# Mutational analysis of a nanobody against a KARI Rossmann domain protein

The target was a KARI N-terminal Rossmann domain-containing protein from Bacillaceae.

Target sequence: MIKQRDSEDLIHLYFRNKTVAIIGYDEQGYQHAKKLREMNAEVLVVLREGTEDVHWKKEGFEVISVWEAVDRAHILQVW

Starting nanobody, numbered sequentially along the chain: EVQLVESGGGVVQPGGSLRLSCVASRITLGGISTAWYRQTPGNQRDWLATIYSSGSISYADSVKGRFTVSRDNAKNTVYLQMNSLRPEDTALYYCRDHKYGYWGQGTLVTVSS

In silico complex, binder last:
């Protein structure tokens, strides 16, 4: 029987030391970014052009272009 | 217990410079984002700058070009170099880690003639 803890450990190991770019701009995307950071992933954020980015920056998330995300990220996620 | 200690504040004349330090214990700053804030009486803390784990830096418009952030991983320290200081820069300055959200106690900067 696979334990809940074992499944969570595998998810954590998968994201550990990964660079994840999140493409999105909603509350669910923000909460996901925080969860990934708790899993020791580096989290980068891509926002729609013209979207205010101060909230992300002051919460410690680097906001980048989509081109920089393709260059730097191991994983791209759309939210 | 994680601890952040700001230092380097003082009294300086307009046009002067100061370098603030944020020294961390029981958390490694080189793998996380660290930010600088300041606060004047009766106001919320204003964000100034964030240095990311990558070493890239974002600045608030109000300080861009005058303030510079750097990190020394060997000393587990983040710095804020403040140049061309103005009276409106007078405030209590704080650093914050963005893994756990701890704050330091603050260091006071007074810019006065």
């Amino acid at each position: 029987m696979i334990k809940q803890r074992d499944s969570e450990d595998l998810i954590h190991l998968y994201f550990r030391n990964k660079t994840v770019a999140i493409i999105g701009y909603d509350e669910q995307g923000y909460q996901h970014a925080k969860k990934l950071r708790e899993m020791n992933a580096e989290v980068l954020v891509v926002l729609r052009e013209g979207t205010e980015d101060v909230h992300w920056k002051k919460e410690g998330f680097e906001v980048i272009s989509v081109w920089e995300a393709v260059d730097r990220a191991h994983i791209l996620q759309v939210w | 217990e994680v601890q952040l200690v700001e230092s380097g504040g003082g009294v300086v004349q307009p046009g002067g410079s100061l370098r603030l330090s944020c020294v961390a214990s029981r958390i490694t700053l080189g793998g996380i984002s660290t930010a600088w804030y300041r606060q004047t009486p009766g106001n919320q803390r204003d964000w100034l700058a964030t240095i990311y784990s990558s070493g890239s830096i974002s600045y608030a418009d109000s300080v861009k070009g005058r303030f510079t952030v750097s990190r020394d991983n060997a000393k587990n320290t983040v710095y804020l170099q403040m140049n061309s200081l103005r009276p409106e820069d007078t405030a209590l300055y704080y650093c914050r880690d963005h893994k756990y959200g701890y704050w330091g106690q603050g260091t006071l900067v007074t810019v006065s003639s």

All structures and outcomes described here come from prediction, and none was measured.

(1) The first mutant, S33V/S53K/H98N, changed one residue in each CDR. Binder S33 had hydrogen-bonded to the backbone of target G60, binder S53 to target E42, and binder H98 to target R37 and K58. Predicted binding was reduced relative to the starting design, which remained the current lead. No reliable pose emerged; lost hydrogen bonds are a possible cause.

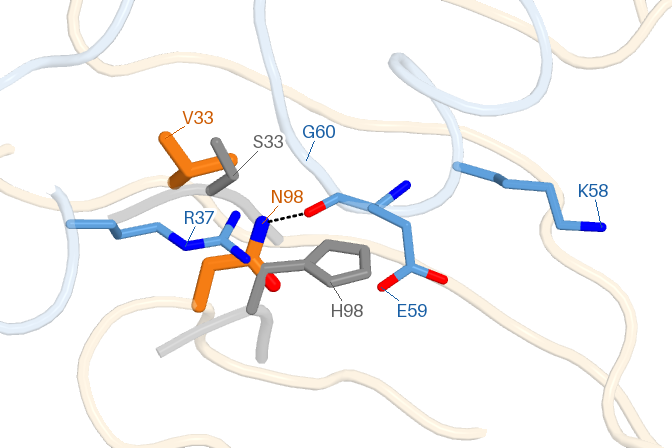
H98N and S33V near target R37, K58, E59 and G60, with old side chains gray, new ones orange and target residues blue. These views use one predicted model apiece and draw its polar contacts as dashes; a bond that most other predictions lack is treated as absent in the text.

(2) T50D/Y52V altered two CDR2 residues: the threonine had bonded to the backbone of target K57, and the tyrosine had lain across target G60, F61 and E62. Computed binding went down sharply, and the complex could not be modelled with confidence. Valine probably covers too little of this surface, and aspartate cannot donate a hydrogen bond as threonine can.

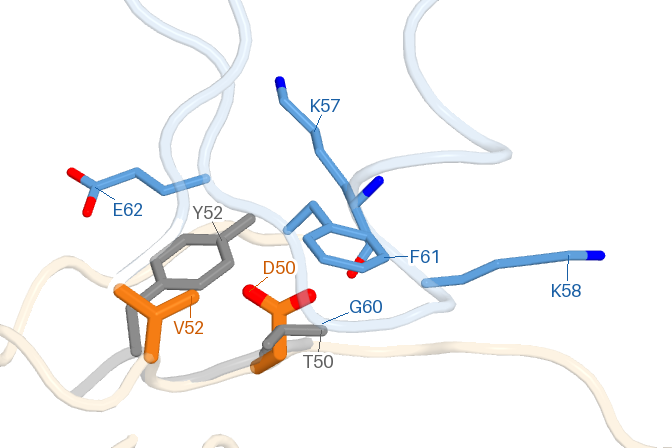
Y52V and T50D, superimposed on the earlier pose, with target K57, K58 and G60 to E62.

(3) In Y52E/S58T, the same tyrosine was exchanged along with a CDR2 serine that rested against target K57. Predicted binding was reduced. The new contacts were uncertain, but glutamate would remove the aromatic surface and might repel target E62.

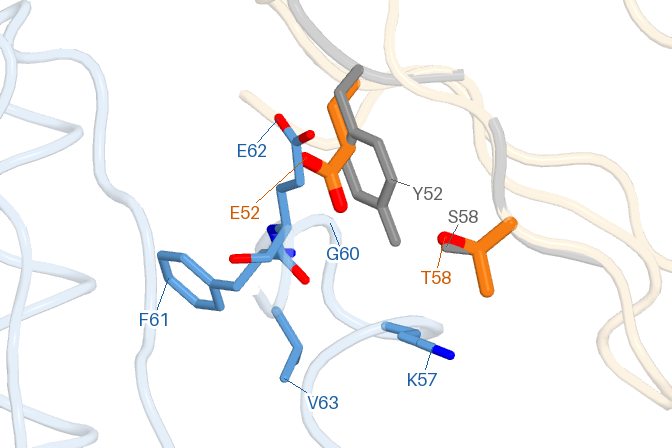
Y52E and S58T on the earlier pose, beside target K57 and G60 to V63.

(4) A35S/S53K/K99R replaced a CDR1 alanine that had no stable contact, the CDR2 serine bonded to target E42, and a CDR3 lysine bonded to target N40. Predicted binding was improved, and this mutant became the current lead. Binder S35 only grazed target K57 and K58, while the new lysine lay against target E42 and the arginine against target N40. Elsewhere, binder T50 gained contact with target G60, and binder H98 lost its bond to target K58. A positive charge near target E42 may have helped, although no salt bridge was modelled and no mutation was tested alone.

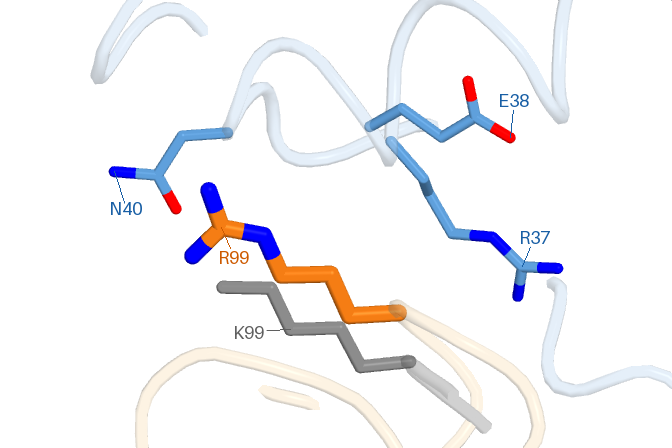
K99R with target R37, E38 and N40.

(5) S33G/Y52G/S58T changed the binder residues contacting target G60, the G60 to E62 loop and K57, respectively. Computed binding fell far below that of the current lead, with no dependable pose. The two glycines would remove side-chain contacts and could also make CDR1 and CDR2 more flexible.

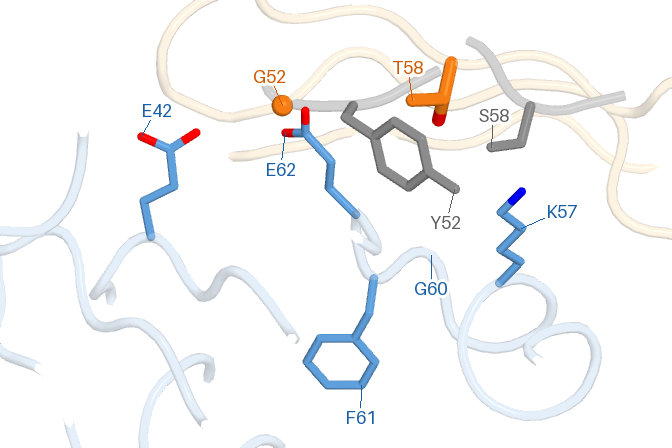
Y52G and S58T with target E42, K57 and G60 to E62.

(6) The mutations S33I/K53S/R99Y fell on residues that had touched target G60, E42 and N40, in that order. Predicted binding was greatly reduced. Although the binder's placement was unclear, isoleucine could not keep the serine's side-chain hydrogen bonding, and losing two positive charges may have added to the cost.

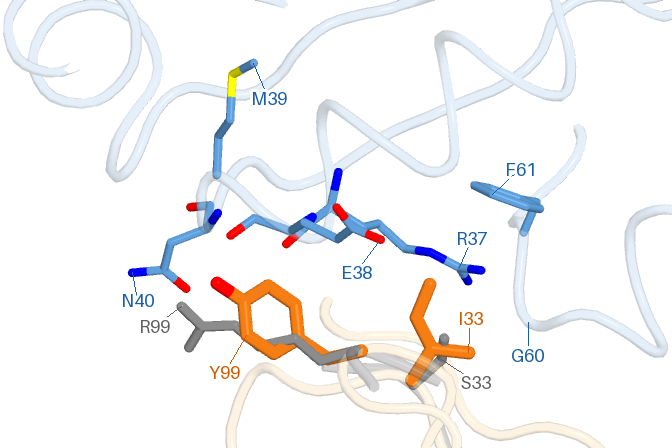
R99Y and S33I, overlaid on the earlier pose, with target R37 to N40, G60 and F61.

(7) S33H/S54Y put rings in place of two serines, one bonded to the backbone of target G60 and the other, in CDR2, to target E62. A large drop in computed binding followed. No trustworthy structure was obtained, so crowding by the larger side chains is only a plausible explanation.

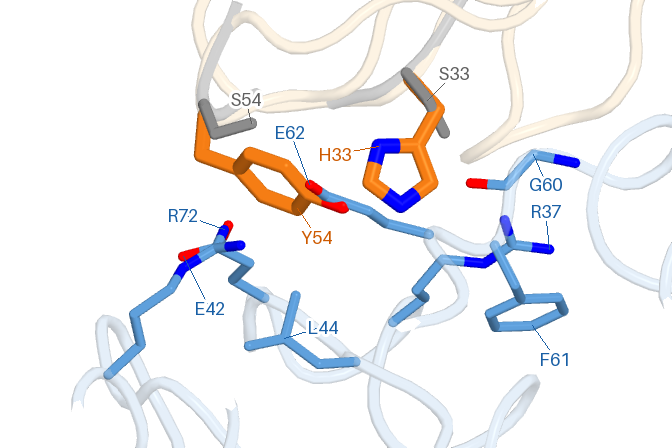
S54Y and S33H on the earlier pose, among target R37, E42, G60 and E62.

(8) In S33L/R99T, the substituted residues were the serine at target G60 and the arginine against target N40. Predicted binding was strongly reduced. The leucine touched target R37 instead of G60, and the threonine scarcely reached target N40. Binder W47, T50 and K53 also lost interactions with target V54, K57 and E42, respectively, suggesting that the disturbance spread across the interface.

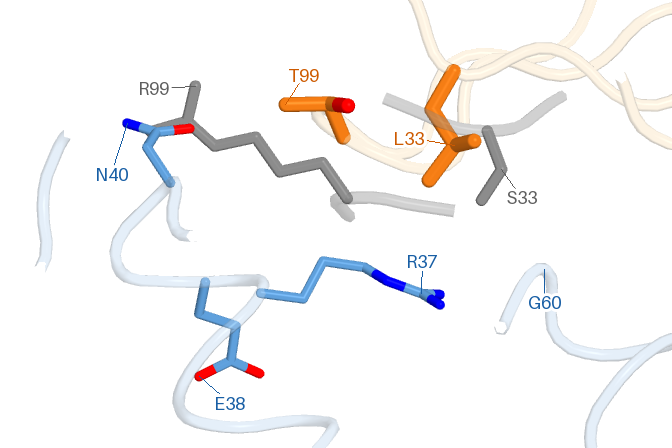
S33L and R99T with target R37, E38, N40 and G60.

(9) S33I/S35A/K53S combined a change at the serine facing target G60 with two reversions, at residues that had brushed target K57 and K58 and contacted target E42. Computed binding went down steeply, leaving the contacts unresolved. The result fit a preference for serine at binder position 33, though the reversions may have contributed.

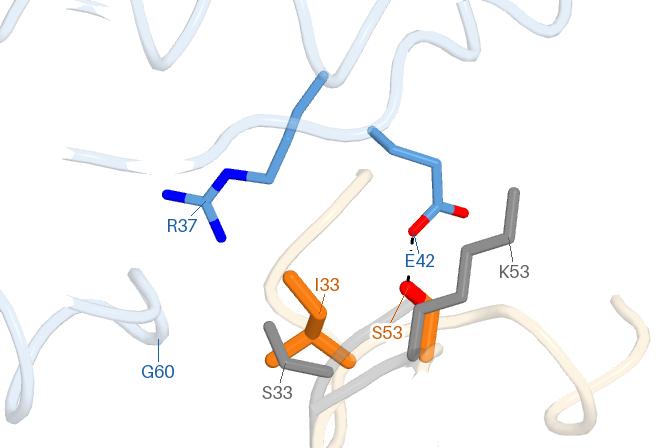
S33I and K53S with target R37, E42 and G60.

(10) Y52R/S58R/R99Y replaced the side chains lying on the target's G60 to E62 loop, K57 and N40. Predicted binding was much reduced, and no convincing pose was found. Loss of the ring at binder position 52 and repulsion between binder R58 and target K57 could both have played a part.

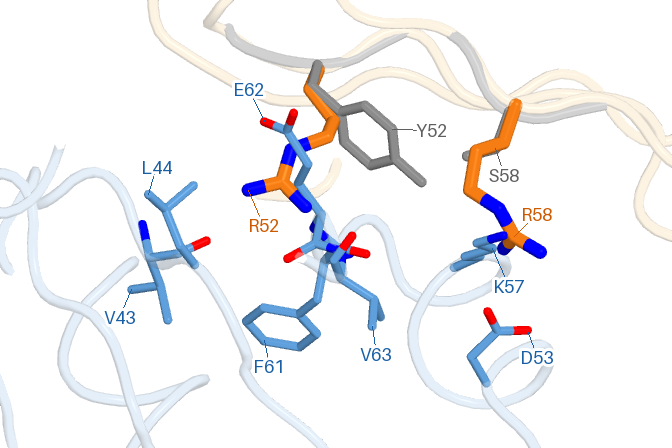
Y52R and S58R, superimposed on the earlier pose, with target D53, K57, F61 and E62.

(11) G31N/T34Q/S58D changed two CDR1 residues without persistent target contacts, together with the serine against target K57. Computed binding went up, making this mutant the current lead. Binder D58 kept that contact and formed a salt bridge with target K57, whereas binder N31 and Q34 still made no steady contact. Binder Y100 also reached target E38, and binder S56 lost its bond to target E62. The charge pair is the likeliest source of the gain, but indirect effects from CDR1 cannot be excluded.

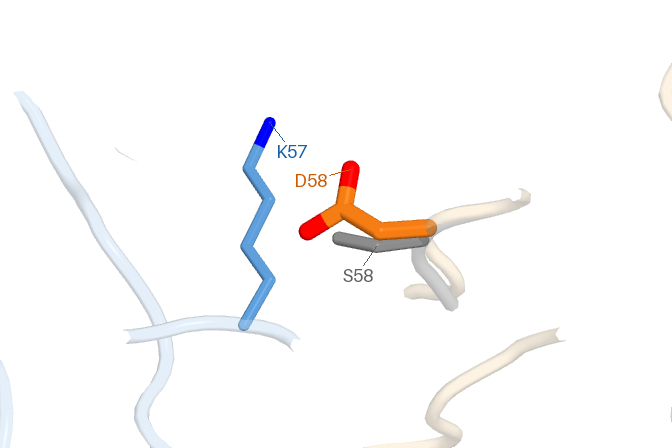
S58D with target K57.

(12) I32V/Y52R shortened a CDR1 isoleucine resting on target R37 and replaced the tyrosine, which in the current lead both covered target G60 to E62 and bonded to the backbone of target F61. Predicted binding was severely reduced. The pose was indeterminate, but arginine apparently could not stand in for the ring, despite the negative charge of nearby target E62.

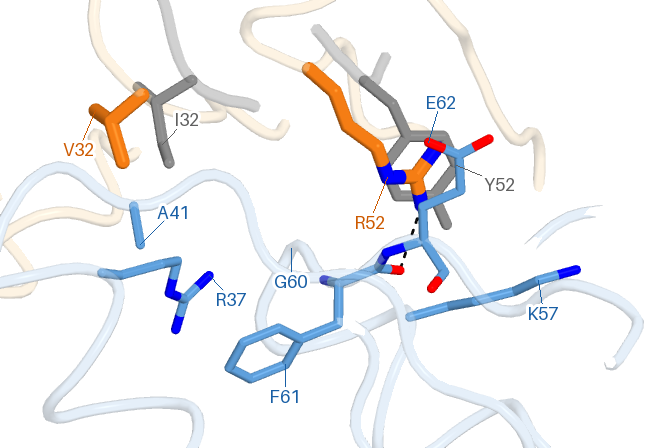
Y52R and I32V with target R37, A41 and G60 to E62.

(13) I32T/Y52D placed polar residues at those same contacts with target R37 and G60 to E62. Computed binding again dropped far, without a reliable model of the complex. Both mutations would reduce nonpolar contact, and the aspartate may also have been repelled by target E62.

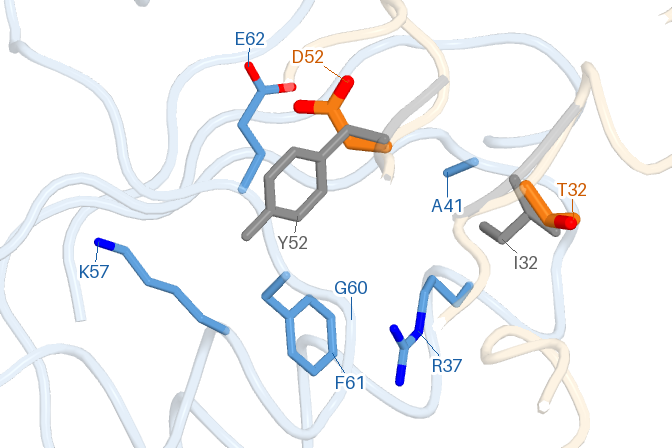
Y52D and I32T on the earlier pose, near target R37, A41 and G60 to E62.

(14) In the CDR2 mutant T50N/I57A, the original threonine had bonded to the backbone of target K57 and touched target G60, while the isoleucine had no stable contact. Predicted binding was improved, and both mutations passed into the current lead. Binder N50 preserved the threonine's interactions. Farther away, binder N31 gained hydrogen bonds to the backbone and side chain of target N40, which binder I32 now touched as well. Binder S33 and Y52 lost their packing against target G60, and binder S54 its bond to target E62. A small shift that engaged CDR1 may explain the gain; contacts at the mutated sites do not.

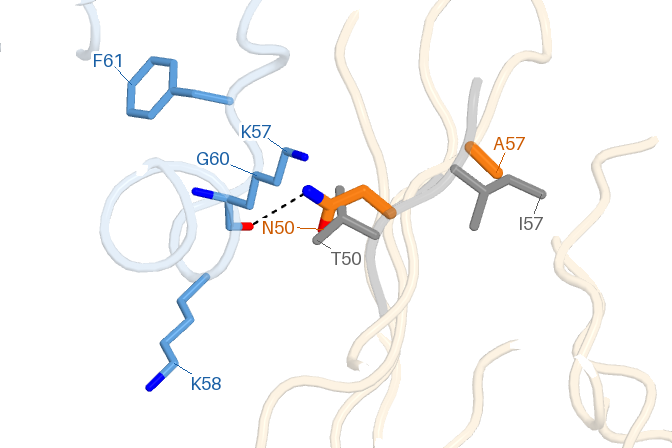
T50N and I57A with target K57, K58, G60 and F61.

(15) N50T/Y52R/D58S reverted the two residues holding target K57, by its backbone and its charge, and replaced the tyrosine on target F61 and E62. Computed binding went down by a wide margin, and the binder could not be placed confidently. Since binder T50 and S58 had been tolerated in earlier leads, loss of the tyrosine probably mattered, compounded by removal of the salt bridge.

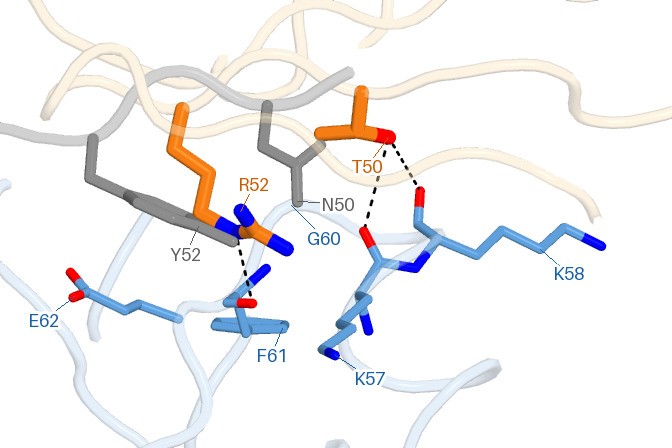
Y52R and N50T with target K57, K58 and G60 to E62.

(16) N50D/S56L/D58S altered the same two partners of target K57 and a CDR2 serine in marginal contact with target E62. Predicted binding was greatly reduced, with no clear pose. Aspartate at binder position 50 would lack a side-chain donor for the target backbone, and serine at 58 could not form the salt bridge, which together may account for the decline.

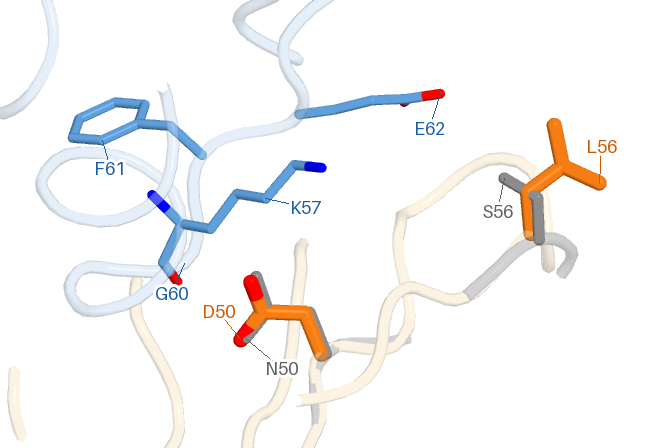
N50D and S56L, overlaid on the earlier pose, with target K57 and G60 to E62.

The best design overall was mutant 14, carrying G31N/T34Q/A35S/T50N/S53K/I57A/S58D/K99R. Its predicted binding was greatly improved over the start, although its interface was modelled with only moderate confidence.

Final sequence: EVQLVESGGGVVQPGGSLRLSCVASRITLGNISQSWYRQTPGNQRDWLANIYKSGSADYADSVKGRFTVSRDNAKNTVYLQMNSLRPEDTALYYCRDHRYGYWGQGTLVTVSS

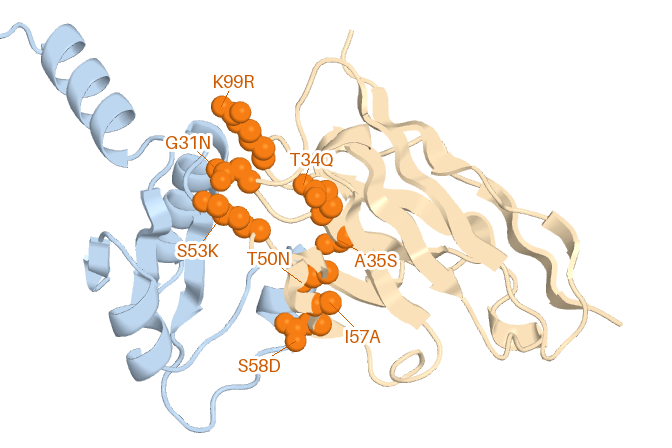
The final complex, with the target pale blue, the binder pale orange and side chains that differ from the start as orange spheres.

The predictions favor a binder that hydrogen-bonds along the target backbone from K57 to F61, as binder N50, Y37, H98, S33 and Y52 did in that order. Around this core, they favor aspartate at binder position 58 opposite target K57, with framework W47 against target K57 and K58 and binder R96 paired with target E59. A second patch, target R37 to E42, accommodated a polar N31, a nonpolar I32 and the basic K53 and R99 of the binder.

The most consistent preferences were for a small hydroxyl side chain at binder position 33, tyrosine at 52 and a neutral hydrogen-bond donor at 50. The predictions argue against glycine or larger residues at 33, against small, aliphatic or charged replacements at 52, and against aspartate at 50. Because every mutant carried several mutations, these preferences are inferred from recurring patterns rather than from isolated effects.